# Swapping side chains on a nanobody against a DUF1858 protein

The target is a DUF1858 domain-containing protein from Bacillota.

Target sequence: MDQIIIASNTSVYELVNKYPQILEIMVDLGFKDIVKPGILQTMGKVMTLEKGAKMKKIAWEEIVNKFEAKGFSIV

Starting nanobody, numbered sequentially along the chain: QVQLQESGGGLVQPGGSLRLSCIASGRTSGLYVVGWFRQVPGKERTFVSGILGPRDITYYVNSVKGRFTISRDRAKNTVYLQMNSLKPEDTAVYYCAAEDLKPMRLYWGQGTQVTVSS

Modelled complex:
């Protein structure tokens, strides 16, 4: 019911800094590069969920559904 | 303020096995991801395998998948890389790396040599 609101254009770095559980959600969605030490501090500062979805060809609805199941609402 | 120390490297015949260890010391409670990289002289370090988060989510590059296994013993602050079916192309210096989220910092060990003789 009560969900945390996050913006689709917030950097992955900022999202993970606020909500570390987002790392595991992203890996579950197929964003496995973030398991590589160092990626968050570099690529993660310019990457967003929107950009990542386009690059990996993941349906936006799939991302929204997974995040909502974990208590996050993407706006 | 995190120190990483690798061990377990050595000389092994093709088809052999080695287990690398990475012991973390210092303020280790914030380390969220630990991984292994390897480097051949004259080339950049390349990622090998990583282990992430409290669920121990693992990832392997394709060239080592099925042969290498990463695991963690939290009581000992140690991450292991079990390397089976070793090939000459696995010869490299293997580095442990860890990332802290608060503050976001990347730490490296000093490396351990793995040599697979042909």
């Amino acid at each position: 019911m009560d969900q945390i609101i996050i913006a689709s254009n917030t950097s992955v770095y900022e999202l993970v800094n606020k909500y570390p559980q987002i790392l595991e959600i992203m890996v579950d969605l197929g964003f496995k590069d973030i398991v590589k030490p160092g990626i968050l501090q570099t690529m993660g500062k310019v990457m967003t969920l929107e950009k990542g979805a386009k690059m990996k060809k993941i349906a936006w609805e799939e991302i929204v559904n997974k995040f909502e199941a974990k208590g996050f609402s993407i706006v | 303020q995190v120190q990483l120390q690798e061990s377990g490297g050595g000389l092994v015949q093709p088809g052999g096995s080695l287990r690398l260890s990475c012991i973390a010391s210092g303020r280790t409670s914030g380390l969220y991801v630990v991984g292994w990289f390897r480097q051949v002289p004259g080339k950049e370090r390349t990622f090998v395998s990583g282990i992430l988060g409290p669920r121990d989510i693992t990832y392997y590059v394709n060239s080592v998948k099925g042969r290498f296994t990463i695991s963690r013993d939290r009581a000992k602050n140690t991450v292991y890389l079990q390397m089976n079916s070793l090939k000459p192309e696995d010869t490299a210096v293997y580095y442990c790396a860890a990332e802290d989220l608060k503050p976001m910092r990347l730490y490296w060990g000093q490396g351990t040599q793995v040599t697979v003789s042909s």

Every structure and binding effect here comes from computation, not measurement.

## Round 1: G35->D + L106->W

Problem: What does G35->D + L106->W do to predicted binding?

Solution: It becomes much weaker. The binder's G35, in CDR1, grazes target P37, while L106, in CDR3, rests on P37 and G38. The variant has no reliable bound structure. Added charge or bulk may disturb the fit around this target loop, and the starting sequence remains the working design.

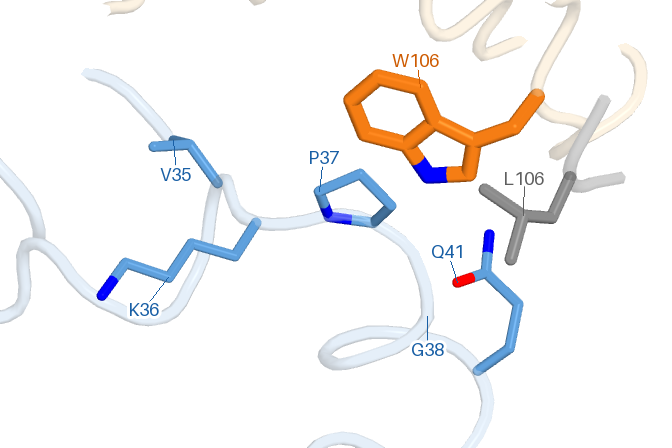
L106->W near target P37 and G38, with the old side chain gray, the new one orange and target residues blue. Here and below, any dashes link polar atoms that lie close in one sampled model; only those that persist from model to model count as bonds in the text.

## Round 2: Y32->I

Problem: What happens to binding when the binder carries Y32->I?

Solution: It probably improves. This CDR1 position lies against target L23 both before and after. Elsewhere, binder L52 reaches target I34, and binder E99 gains a hydrogen bond to the backbone of target Q41. A smaller hydrophobic side chain may let the nanobody settle more snugly. The swap joins the working design.

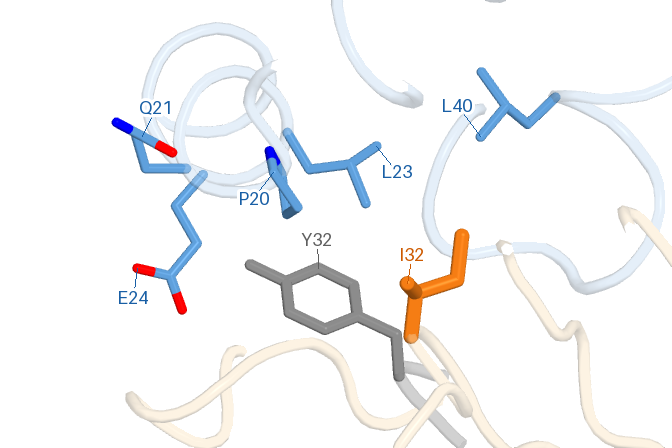
Y32->I beside target P20, L23 and L40.

## Round 3: G53->Y + R55->L + I57->F

Problem: After G53->Y + R55->L + I57->F, how well does the nanobody bind?

Solution: Probably far less well, with no convincing placement on the target. All three sit in CDR2. G53 skims target E24, I57 contacts E24 and V27, and R55 forms salt bridges with E24 and D28. Leucine cannot pair with those acids, and two new rings may crowd the loop. We discard the set.

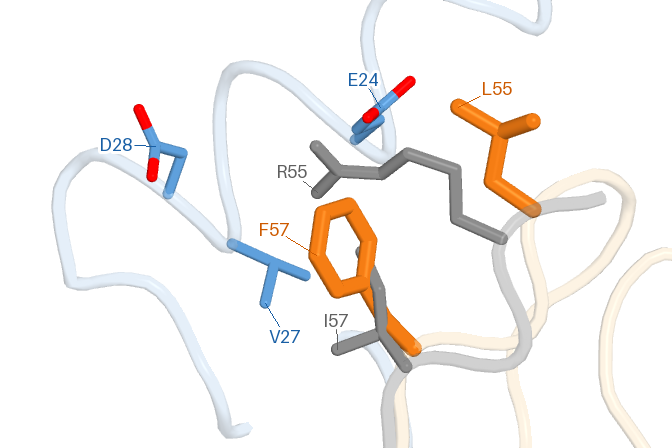
I57->F and R55->L facing target E24, V27 and D28.

## Round 4: R55->K + Y59->F

Problem: How does R55->K + Y59->F compare with the working design?

Solution: It probably underperforms badly, and its binding mode is uncertain. Lysine keeps the charge R55 offers target E24 and D28, but lacks arginine's broad hydrogen-bonding tip. Phenylalanine removes the hydroxyl from CDR2's Y59, which lies on target K32 and V35. Either loss could matter, and neither swap stays.

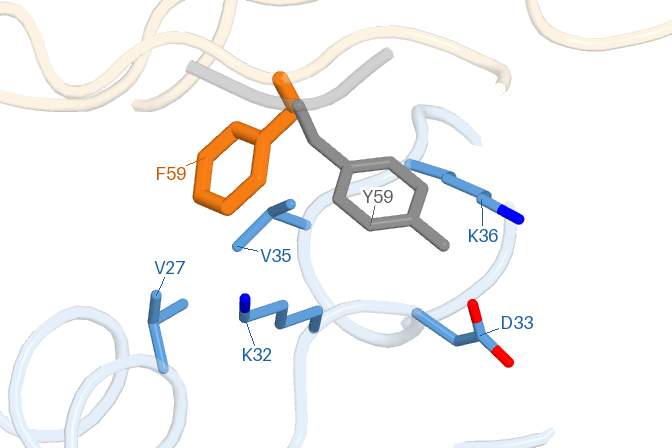
Y59->F near target K32, V35 and K36.

## Round 5: V34->E + M104->A

Problem: How does V34->E + M104->A stack up on predicted binding?

Solution: It comes out ahead, and both swaps stay. Binder position 34, in CDR1, only brushes target P37 either way. In CDR3, A104 keeps methionine's contacts with target Y13 and Q41 but gives up L40.

Nearby, binder E99 now presses against Q41, the backbone of D100 hydrogen-bonds to it, and L101 trades target P20 for Y13. Binder L52 loses target I34. Trimming methionine may let CDR3 reseat, though the two swaps cannot be credited separately.

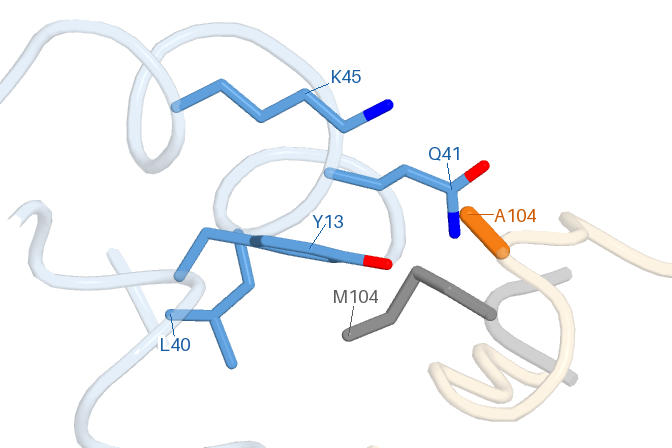
M104->A beside target Y13, L40 and Q41.

## Round 6: R55->Q + E99->Y

Problem: How does predicted affinity change with R55->Q + E99->Y?

Solution: It falls sharply, and no dependable complex emerges. CDR3's E99 hydrogen-bonds to the backbone of target G38, L40 and Q41, and to the Q41 side chain. Tyrosine is unlikely to reproduce that carboxylate network, while neutral glutamine forfeits the salt bridges to target E24 and D28. Both swaps are dropped.

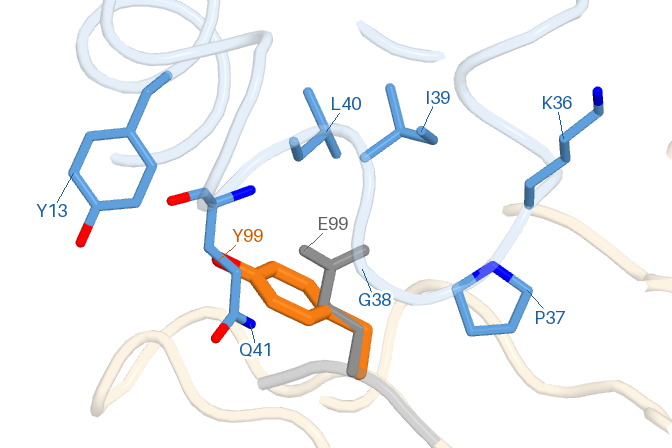
E99->Y, overlaid on the earlier design's pose, near target G38, L40 and Q41.

## Round 7: G35->N + L52->V + L106->T

Problem: What consequence does G35->N + L52->V + L106->T have for binding?

Solution: Predicted binding weakens greatly, with no clear docking position. Valine shortens CDR2's L52, which covers target L23, V27 and V35. The other swaps put polar groups by target P37, whose ring offers a mostly nonpolar surface. Any of the three could contribute, and the working design stands.

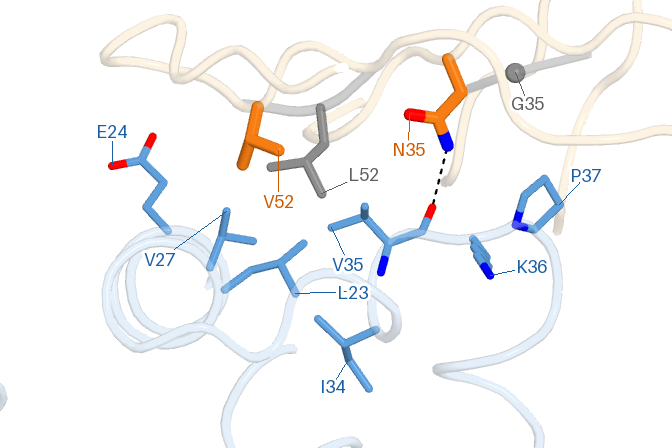
L52->V and G35->N near target L23, V27, V35 and P37.

## Round 8: G53->N + Y59->P

Problem: What happens to binding with G53->N + Y59->P?

Solution: It probably deteriorates severely, and the variant cannot be placed with confidence. Asparagine replaces a flexible glycine near target E24. Proline removes the aromatic ring lying on target K32 and V35 and constrains the binder's backbone. CDR2 may lose its shape, and we keep neither swap.

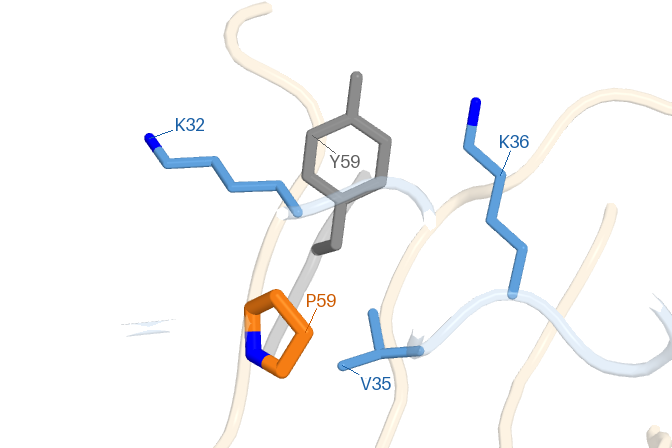
Y59->P beside target K32, V35 and K36.

## Round 9: G53->K

Problem: After G53->K, how well does the nanobody bind?

Solution: Probably less well. Lysine near target E24 sounds attractive, but it makes only the glancing contact glycine did. Meanwhile binder P54 and I57 lose E24, and L101 loses target N17. Glycine may permit a loop shape that matters more than extra charge, so it stays.

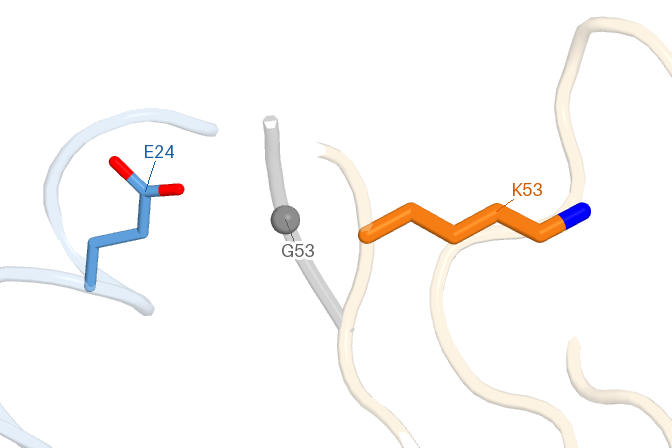
G53->K next to target E24.

## Round 10: E99->D + A104->M

Problem: How does E99->D + A104->M compare with the working design?

Solution: It probably underperforms. The shorter D99 still hydrogen-bonds to target Q41 and the G38 backbone, but loses the backbone bonds to L40 and Q41, and packs only against P37.

M104 regains target L40 and binder L101 regains P20, yet L101 loses Y13 and N17, and binder D100 loses its bond to Q41. This partly reverses round 5. Shorter reach at 99 and more bulk at 104 are both plausible causes, and neither swap stays.

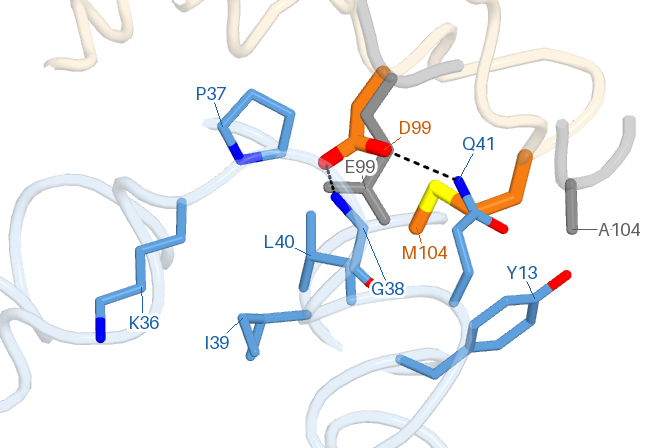
E99->D and A104->M around target Y13, G38, L40 and Q41.

## Round 11: L52->E + I57->N

Problem: Where does L52->E + I57->N stand on predicted binding?

Solution: Far behind, without a trustworthy bound structure. Binder L52 and I57 together cover target L23, V27 and V35. Polar replacements probably suit this greasy patch poorly, and glutamate also brings negative charge toward target E24. The pair is set aside.

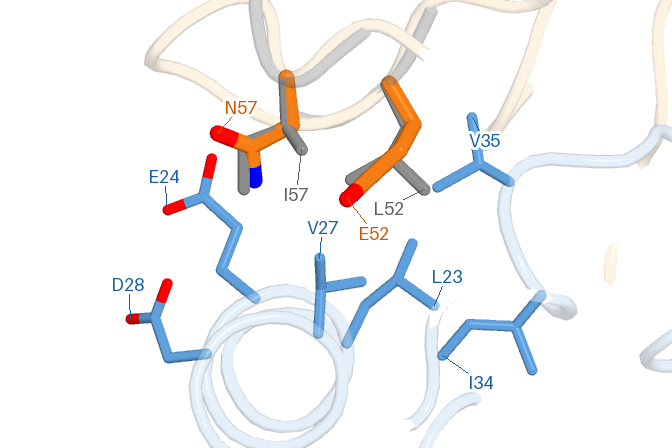
L52->E and I57->N, overlaid on the earlier design's pose, near target L23, E24, V27 and V35.

## Round 12: I32->V + E34->P

Problem: What does I32->V + E34->P do to predicted affinity?

Solution: It drops steeply, and the interface becomes uncertain. Valine shortens the side chain touching target L23. Binder E34 hardly meets target P37, so its contacts explain little, but proline could distort the strand leaving CDR1. The working design is unchanged.

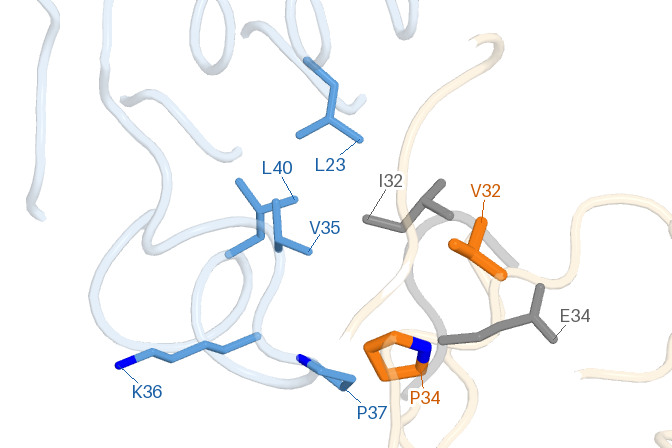
I32->V and E34->P, overlaid on the earlier design's pose, near target L23 and P37.

## Round 13: L52->V + Y59->H

Problem: What effect does L52->V + Y59->H have on predicted binding?

Solution: It becomes stronger, and both swaps carry forward. V52 holds target L23 and V35 while releasing V27. H59 keeps tyrosine's contacts with target K32 and V35 using a smaller polar ring. The contacts do not explain the gain. Since L52->V also appears in round 7, that collapse more likely involves the swaps at 35 or 106.

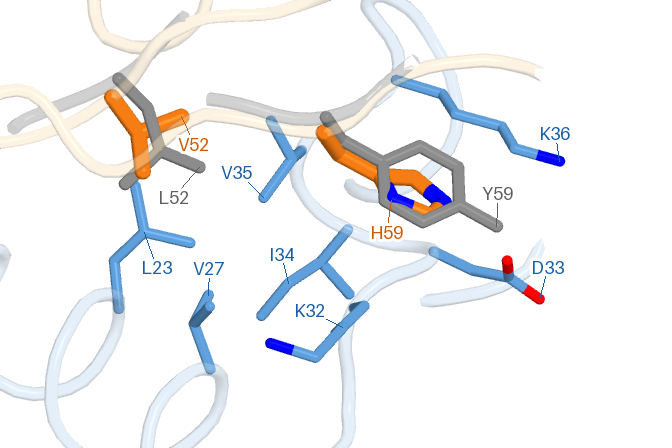
L52->V and Y59->H against target L23, V27, K32 and V35.

## Round 14: I57->A + L101->W

Problem: What happens to binding when the binder carries I57->A + L101->W?

Solution: It probably gets much worse, with no credible complex. CDR3's L101 nestles among target Y13, V16, N17 and L40, its backbone hydrogen-bonded to Y13. Tryptophan may overfill that spot, while alanine at 57 probably leaves target E24 and V27 less covered. Neither is kept.

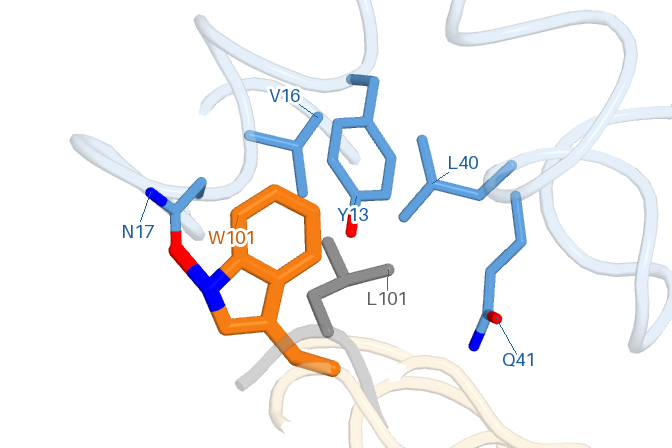
L101->W among target Y13, V16, N17 and L40.

## Round 15: I32->T + L106->Y

Problem: After I32->T + L106->Y, how well does the nanobody bind?

Solution: Probably far less well, and its position on the target is unresolved. Binder I32 now lightly touches target V16, L23 and L40, hydrophobic company for a threonine hydroxyl. Tyrosine may be too large for leucine's place on target P37 and G38. We drop both.

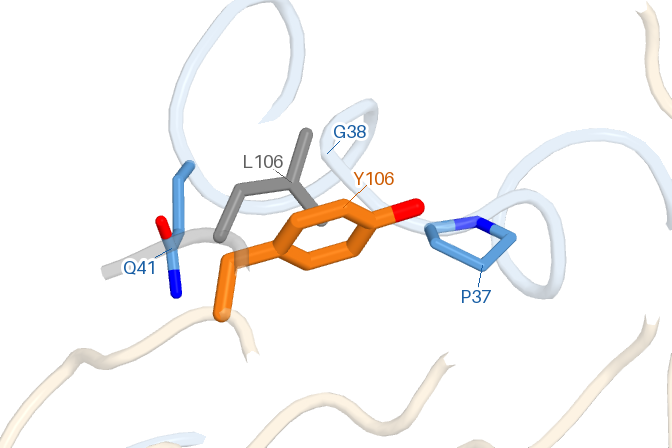
L106->Y beside target P37, G38 and Q41.

## Round 16: G35->W + G53->T + H59->W

Problem: How does G35->W + G53->T + H59->W compare with the working design?

Solution: It probably falls far short, yielding no reliable binding mode. The glycines near target P37 and E24 both gain side chains, and a larger ring replaces histidine on target K32 and V35. Crowding is plausible at any of these sites, and none of the swaps stays.

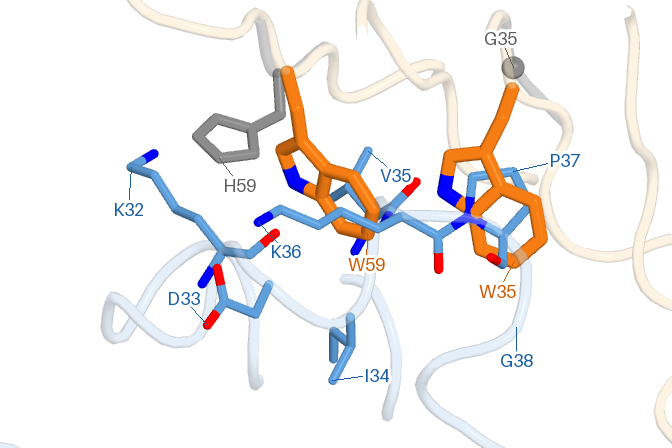
H59->W and G35->W, overlaid on the earlier design's pose, near target K32, V35 and P37.

## Round 17: G35->L

Problem: How does G35->L stack up on predicted binding?

Solution: Far behind, with no settled placement. This lone swap near target P37 is enough to upset the complex. Variants with aspartate, asparagine or tryptophan here also fare badly, suggesting a lack of room whatever the chemistry. Glycine stays.

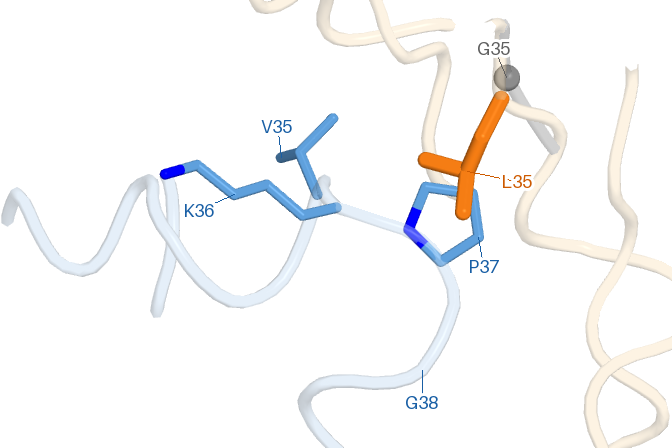
G35->L, overlaid on the earlier design's pose, near target V35, P37 and G38.

## Round 18: V33->A + I57->M + D100->R

Problem: How does predicted affinity respond to V33->A + I57->M + D100->R?

Solution: It rises, and all three swaps stay. In CDR1, A33 keeps target P37 but releases V35. The longer M57 retains target E24 and V27 and adds D28. In CDR3, R100 preserves the backbone hydrogen bond to target Q41, which needs no particular side chain. Methionine's reach may help, but no swap is tested alone.

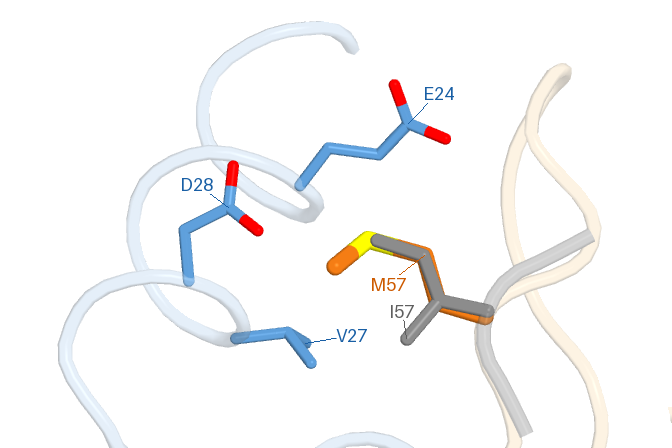
I57->M against target E24, V27 and D28.

## What this target wants from a binder

The best design comes from round 18 and carries Y32->I + V33->A + V34->E + L52->V + I57->M + Y59->H + D100->R + M104->A. Its predicted binding is far better than the start's, with a confidently modelled interface.

Final sequence: QVQLQESGGGLVQPGGSLRLSCIASGRTSGLIAEGWFRQVPGKERTFVSGIVGPRDMTHYVNSVKGRFTISRDRAKNTVYLQMNSLKPEDTAVYYCAAERLKPARLYWGQGTQVTVSS

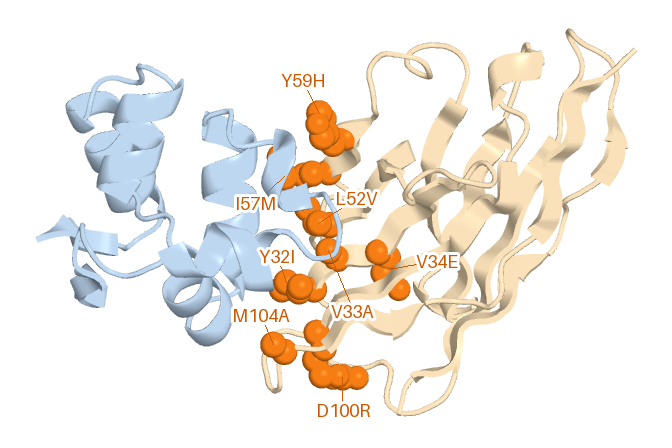
The whole final complex, with the target pale blue, the binder pale orange and side chains that differ from the start as orange spheres.

The predictions favor moderately sized hydrophobic side chains over the target's greasy patches. Binder I32, V52 and M57 cover target L23, V27 and V35 between them, while L101 fits among Y13, V16, N17 and L40. Binder A33, F37, A97 and L106 surround target P37, and F47 meets K36.

The favored polar anchors are binder R55, pairing with target E24 and D28, and E99, reaching Q41 and the backbone of G38 and Q41. The binder's backbone at 100 and 105 also bonds to Q41. The best design has a small polar ring at 59, against target K32, V35 and K36, and a small side chain at 104.

The clearest things to avoid are side chains at binder G35 and G53, where even single swaps lower predicted binding. The predictions also discourage replacing R55, E99 or L106, putting polar groups at 32, 52 or 57, introducing proline at 34 or 59, and adding large rings. Those warnings are less certain, because each comes from swaps made in combination.